# Design review: a minibinder for bacterial tRNA-specific adenosine deaminase

Target sequence: MAIALLEAEKAFKIWEVPIGAVLVREGRMISKAHNMCESLNDPTAHAEMLIIRDGASILNNWRLKDCTIYVTKEPCIMCAGAMINARIYRIVYGCSDKKGGAVHSLYHLLNDERLNHQVLVTKGVMENECSSILREFFTKLRYR

Starting binder: SMGERRREIAELIVEIRRLMKELGSEQSPAARAVKVTMAEAEEEPSDMMIGILKTIAESYKELIELSQ

Folding the sequences together gives this model.
């Protein structure tokens, strides 16, 4: 989670929503990224999407079997779907997203047995730190 | 060896603390997580923890560049 929070701080410094993510396989970091939606003019440029795409390129495989994703905020519907499609083994997330969270808050997409793949979930890791950086960002954005 | 892992971890921790001070981020949300990770590396040295600490040091160098 520390590396994901450092990615979130990078996003903060460039006025992107401070969400960071890391892709790990067998204890090794494969890729890291932060939200880039504003910088790339791309509504899909979430931290999770960027590490999945970069990780698939690095591993030369669109299936990210045995990979763990660390992300500072609960994934939305799009990112949860991408994790299922990529065959991600496990996610670890920090703070909840009550408005758009697809893992626990609004939906339970990663453990839906009707789907062809399920993703193990660990939540609440460094939760206060992950939510604090978001609160700071939106406070400062309000007075920008 | 374990002795080599401990020495490399100690050197990485010194470097990370220097970078945190240079950035002025010793109290940030990420800094709290980084301090926990460094403590875990001292308690249970491993090649995995060395890799994690190297990535943390690199990330701080990038943050410093973004601040300039």
């Amino acid at each position: 989670m520390a590396i994901a929070l450092l990615e979130a701080e990078k996003a903060f410094k460039i006025w992107e929503v401070p969400i960071g993510a890391v892709l790990v396989r067998e204890g090794r970091m494969i890729s890291k990224a932060h939200n880039m939606c504003e910088s790339l003019n791309d509504p899909t440029a979430h931290a999770e999407m960027l590490i999945i795409r970069d990780g698939a390129s690095i591993l030369n495989n669109w299936r990210l079997k045995d990979c763990t994703i660390y992300v500072t905020k609960e994934p939305c519907i799009m990112c949860a779907g991408a994790m299922i499609n990529a065959r991600i083994y496990r996610i670890v997330y920090g703070c909840s997203d009550k408005k758009g969270g697809a893992v626990h808050s609004l939906y339970h997409l990663l453990n839906d047995e009707r789907l062809n793949h399920q993703v193990l979930v660990t939540k609440g890791v460094m939760e206060n730190e992950c939510s604090s950086i978001l609160r700071e960002f939106f406070t400062k954005l309000r007075y920008r | 060896s374990m002795g080599e892992r401990r020495r490399e971890i100690a050197e990485l921790i010194v470097e990370i603390r220097r970078l945190m001070k240079e950035l002025g981020s010793e109290q940030s949300p990420a800094a709290r997580a980084v301090k926990v990770t460094m403590a875990e590396a001292e308690e249970e040295p491993s090649d995995m923890m060395i890799g994690i600490l190297k990535t943390i040091a690199e990330s701080y160098k990038e943050l410093i560049e973004l601040s300039q």

All structures and binding outcomes here are computed predictions, not measurements.

## Round 1: I56V and S59W

I56 and S59, in the binder's third helix, both rest against target L6. Introducing I56V and S59W sharply lowers predicted affinity. The variant has no reliable placement on the target. Tryptophan may be too large here, though the shorter valine could also contribute.

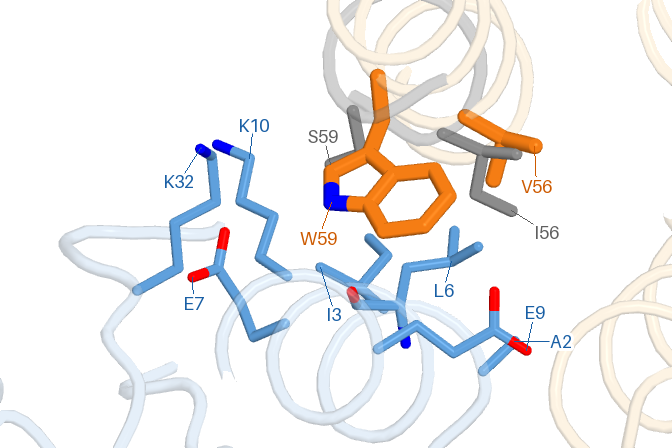
S59W and I56V near target I3, L6 and K10, with old side chains gray, new ones orange and target residues blue. These views use one predicted model apiece and draw its polar contacts as dashes; a bond that most other predictions lack is treated as absent in the text.

## Round 2: A33Q, M48F and L66M

A33, in the second helix, touches target A2 and M126, while third-helix M48 and L66 touch target G27 and K10, respectively. The sequence containing these substitutions is predicted to bind far more loosely. No dependable complex emerges. Glutamine may crowd a space suited to alanine, but its effect is not isolated.

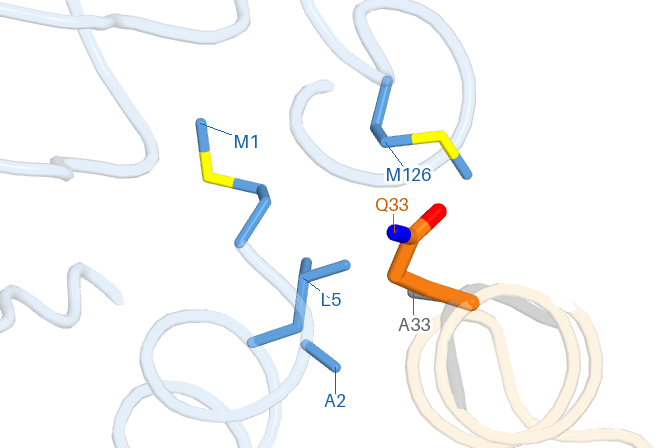
A33Q with target A2, L5 and M126.

## Round 3: P29F, M48E and G51E

Loop residue P29 lies against target E129. In the third helix, M48 touches target G27 and G51 has no lasting contact. From what the model says, the three substitutions likely enhance binding, and this variant becomes the incumbent.

F29 spreads across target E9, S132, I133 and E136, and its backbone hydrogen-bonds to E9. Both new glutamates form salt bridges with target R28. Broader packing and complementary charge plausibly share the credit.

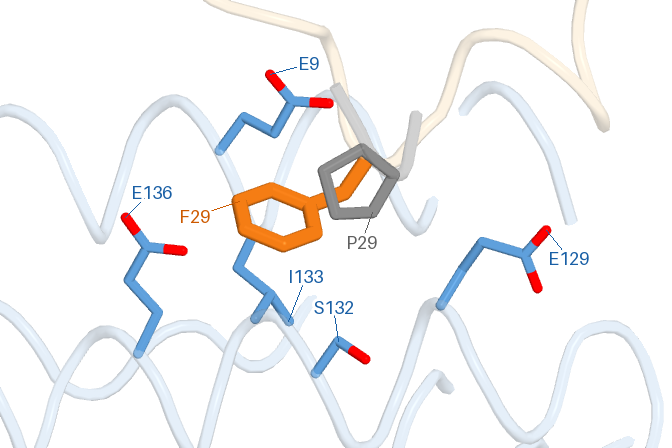
P29F with target E9, E129, S132, I133 and E136.

## Round 4: A33Y, L63R and L66I

A33 sits against target A2 and M126. Third-helix L63 and L66 both lie along target K10 and K13, with L63 also reaching E9. A33Y, L63R and L66I together: a much worse predicted binder. Its position on the target is unresolved. Tyrosine may overfill the alanine site, and arginine would bring positive charge close to two lysines.

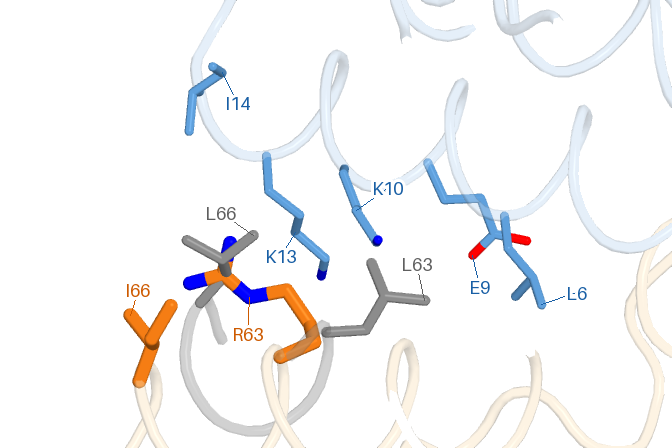
L63R and L66I overlaid on the incumbent's pose, near target E9, K10 and K13.

## Round 5: F29I and E62D

F29 covers target E9, S132, I133 and E136, and third-helix E62 pairs with target K10. In the modelled complex, this variant binds far less favorably than the incumbent. D62 keeps the salt bridge, but I29 trades E9 and E136 for E129, and binder E48 loses its bridge to target R28. Losing the broad aromatic ring is a plausible cause, although the shorter acid may matter too.

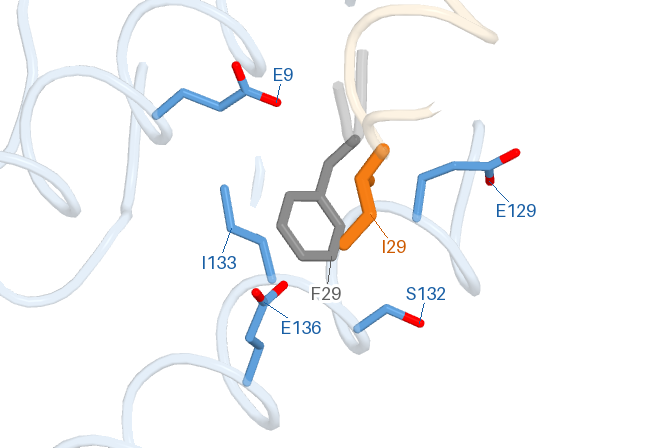
F29I with target E9, E129, S132, I133 and E136.

## Round 6: F29P, E51G and Q68A

This round reverts F29, which spans target E9, S132, I133 and E136, and E51, which pairs with target R28. It also replaces terminal Q68, which has no stable contact. The result is predicted to be a looser binder than the incumbent.

P29 touches only target E129, G51 and A68 hold no contact, and both bridges to R28 disappear. This suggests that F29, E51 or both contribute to the gain in round 3.

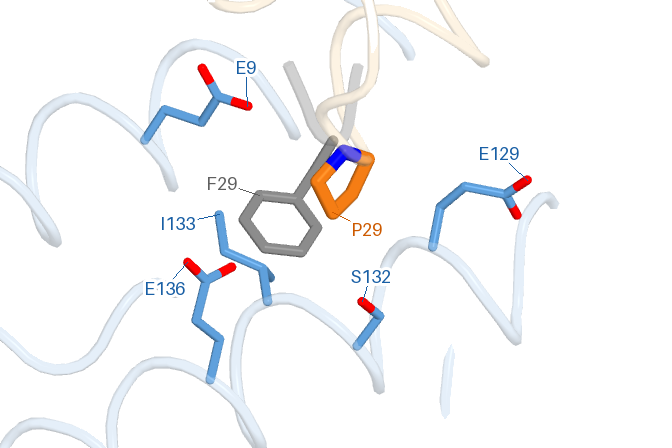
F29P with target E9, E129, S132, I133 and E136.

## Round 7: F29L and R32V

Near F29 and its patch around target I133, second-helix R32 touches target M126 and forms a salt bridge with E129. Introducing F29L and R32V greatly lowers predicted affinity. L29 contacts target E129, S132 and I133 but misses E9 and E136. V32 retains M126 but cannot pair with E129. Both reduced coverage and the missing charge probably hurt.

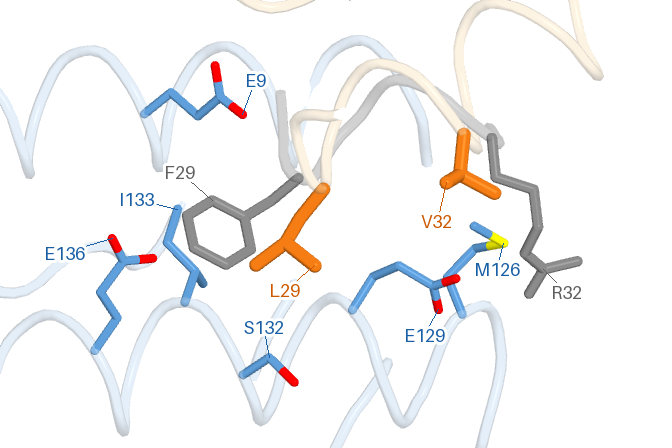
F29L and R32V with target M126, E129, I133 and E136.

## Round 8: A30V, E51S and Y60R

Second-helix A30 nestles against target L5 and L6, with a backbone hydrogen bond to E9. E51 pairs with target R28, and third-helix Y60 leans on target L6. The sequence containing these substitutions is predicted to bind far more loosely. The model finds no convincing arrangement. Crowding by valine, a lost acid and a charge beside L6 are all possible causes.

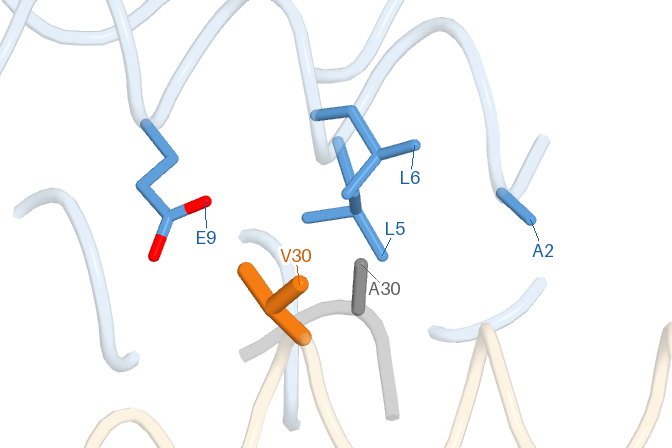
A30V with target A2, L5, L6 and E9.

## Round 9: S28K and R32H

Loop residue S28 hydrogen-bonds to target E9, while R32 engages target M126 and E129. From what the model says, S28K and R32H likely diminish binding substantially. Neither new residue holds a contact, and binder F29 loses its backbone bond to E9. Despite its opposite charge, lysine fails to pair with E9, suggesting that local geometry matters. Histidine probably lacks arginine's reach and charge.

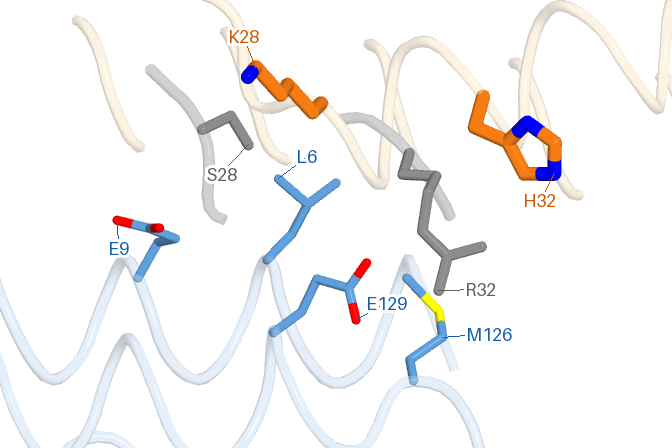
R32H and S28K with target E9, M126 and E129.

## Round 10: E26W, Y60Q and S67W

Loop residue E26 and third-helix S67 meet target K13 through a salt bridge and a hydrogen bond, respectively, while Y60 touches target L6. E26W, Y60Q and S67W together: a far worse predicted binder. Both tryptophans lie against K13 without those polar bonds, and Q60 lets go of L6. The added bulk apparently cannot compensate for these losses.

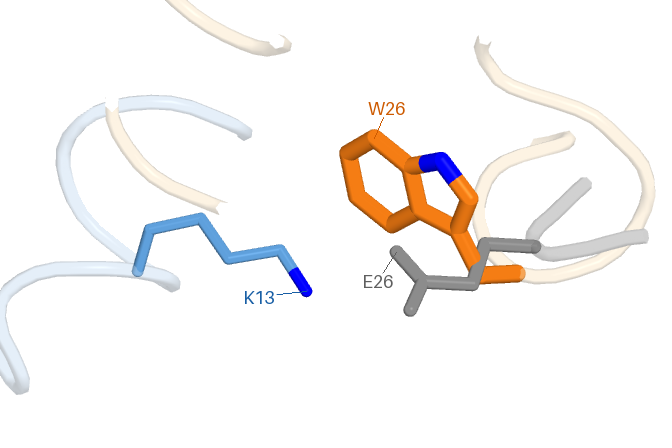
E26W with target K13.

## Round 11: I52F, I56F and E62W

In the third helix, I52 grazes target I3 and G27, I56 touches target L6, and E62 pairs with target K10. In the modelled complex, this variant binds much less favorably than the incumbent.

F52 meets target I3 and M29, and F56 reaches A2, I3 and L6. W62 lies against K10 without a salt bridge. The lost charge pair, or strain from fitting three rings, may outweigh the added packing.

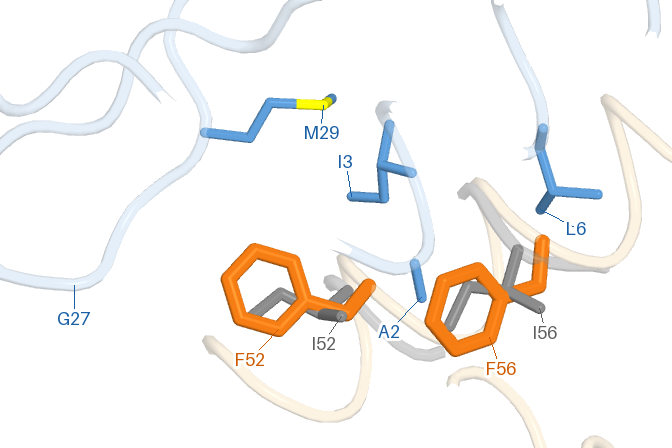
I56F and I52F with target A2, I3, L6, G27 and M29.

## Round 12: F29L, I56V and Y60F

F29 covers the patch around target I133, while I56 and Y60 both contact target L6. The variant under evaluation is predicted to be a far looser binder than the incumbent. V56 and F60 still reach L6. L29 keeps the backbone bond to target E9 but packs only against I133. As in round 7, leucine covers less of this patch, a plausible but unisolated cause.

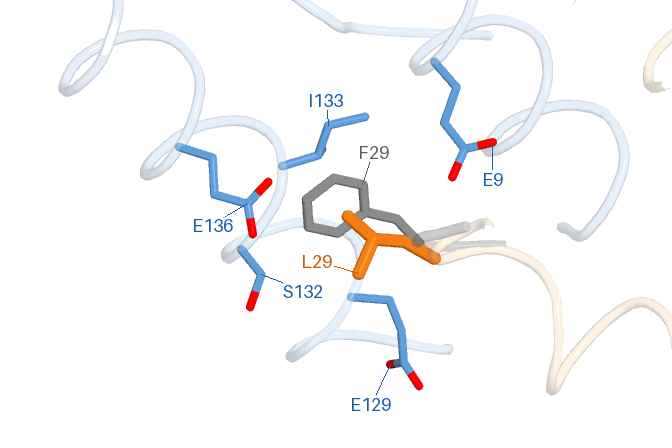
F29L with target E9, S132, I133 and E136.

## Round 13: E26R, R32F and L66I

E26 pairs with target K13, R32 engages target M126 and E129, and L66 spans target K10 and K13. Introducing these substitutions lowers predicted affinity. R26 holds no contact, F32 keeps only M126, and I66 keeps only K13. Every replacement tried for R32 forfeits the E129 bridge, which may be a shared weakness.

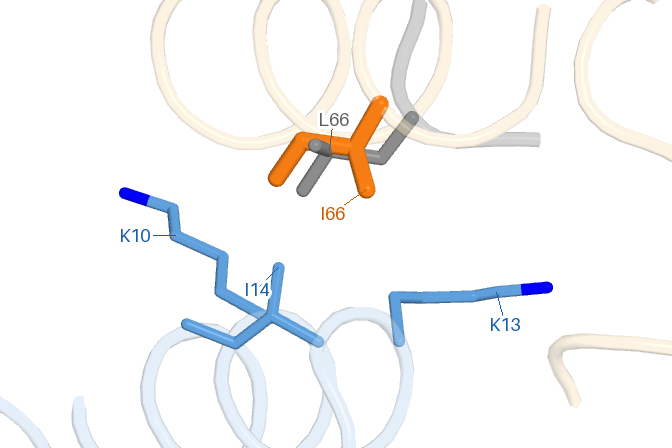
L66I with target K10, K13 and I14.

## Round 14: S25A and K54L

Neither loop residue S25 nor third-helix K54 makes sustained contact with the target. The sequence containing S25A and K54L is predicted to bind more tightly and becomes the incumbent.

The new residues make no lasting contact either, while binder E26 loses its bridge to target K13 and F29 stops packing against target E9. The contacts do not explain the gain. An effect on the binder's own fold is possible.

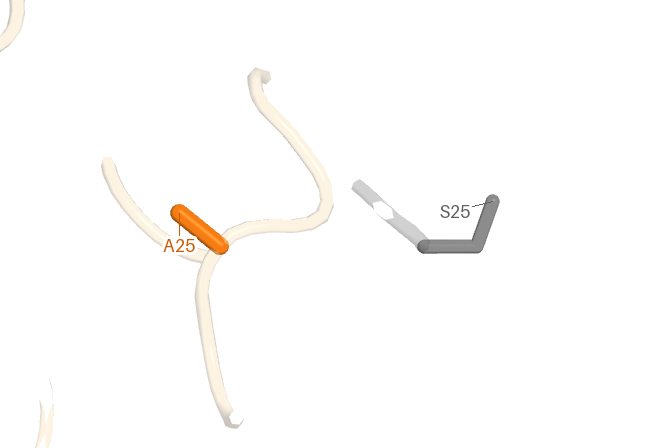
S25A, with the earlier binder overlaid on the variant's pose and no target residue close enough to draw.

## Round 15: F29H, A33S and L63W

F29 now rests on target S132, I133 and E136. A33 touches target A2 and M126, and L63 touches target E9, K10 and K13. From what the model says, these substitutions likely diminish binding.

H29 adds hydrogen bonds to target E9, S132, E136 and the I133 backbone, and S33 keeps alanine's partners. W63 gains target L6 but leaves K13, while binder E62 moves near the like-charged target E7. The new bonds may not repay the cost of burying polar groups or accommodating tryptophan.

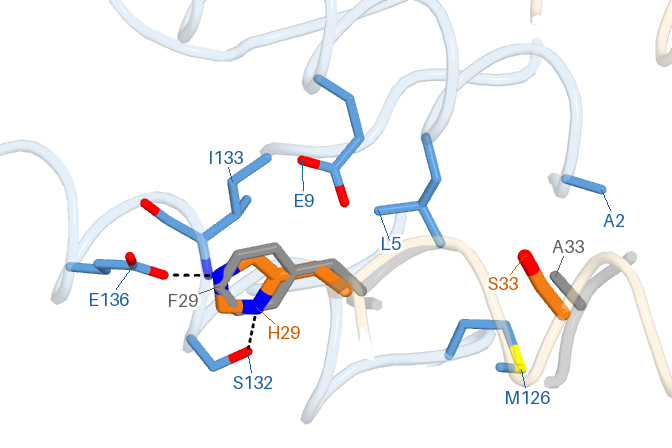
F29H and A33S with target A2, E9, M126, S132, I133 and E136.

## Round 16: A30F, S59W and L63F

A30 sits against target L5 and L6, with its backbone bonded to E9. S59 touches target L6 and hydrogen-bonds to K10, and L63 spans target E9, K10 and K13. A30F, S59W and L63F together: a much worse predicted binder. No trustworthy complex forms. Large rings at closely fitted positions probably obstruct docking, echoing round 1.

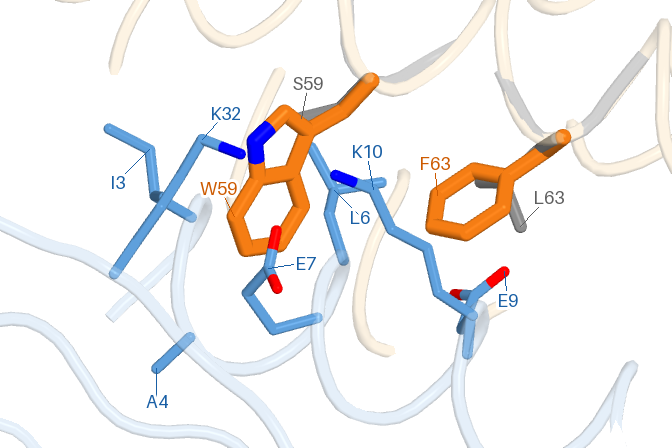
S59W and L63F overlaid on the incumbent's pose, near target L6, E9 and K10.

## What this target wants

The best design is the round 14 incumbent, carrying S25A, P29F, M48E, G51E and K54L. It has a confidently modelled interface and is predicted to bind far better than the starting binder.

Final binder: SMGERRREIAELIVEIRRLMKELGAEQSFAARAVKVTMAEAEEEPSDEMIEILLTIAESYKELIELSQ

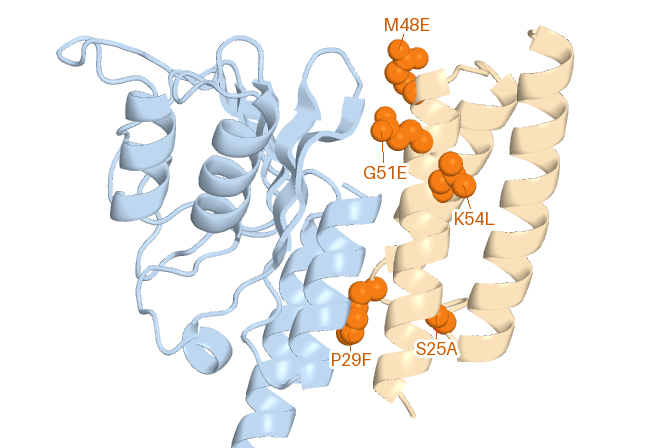
The final complex, with the target pale blue, the binder pale orange and side chains that differ from the start as orange spheres.

Every round combines substitutions, so preferences at individual positions are inferences. The predictions favor a close fit around the target helix running through A2 to K13. That means small binder residues at A30, A33 and S59, hydrophobic I56 and Y60 against target L6, and L63 and L66 along the target lysines. Binder T55, never varied, covers target I3, M29 and K32. Phenylalanine is favored at binder position 29, against target S132, I133 and E136.

Around this core, the predictions favor matched polar partners: binder S28 with target E9, R32 with E129, E51 with R28 (which E48 also touches), E62 with K10, and S67 with K13. Binder A25 and L54 are worth keeping together, although their role is unexplained.

The predictions argue against enlarging the small core residues or trading those polar partners for bulk. Extra contacts alone are a poor guide, since variants that add packing or hydrogen bonds can still be predicted to bind more weakly.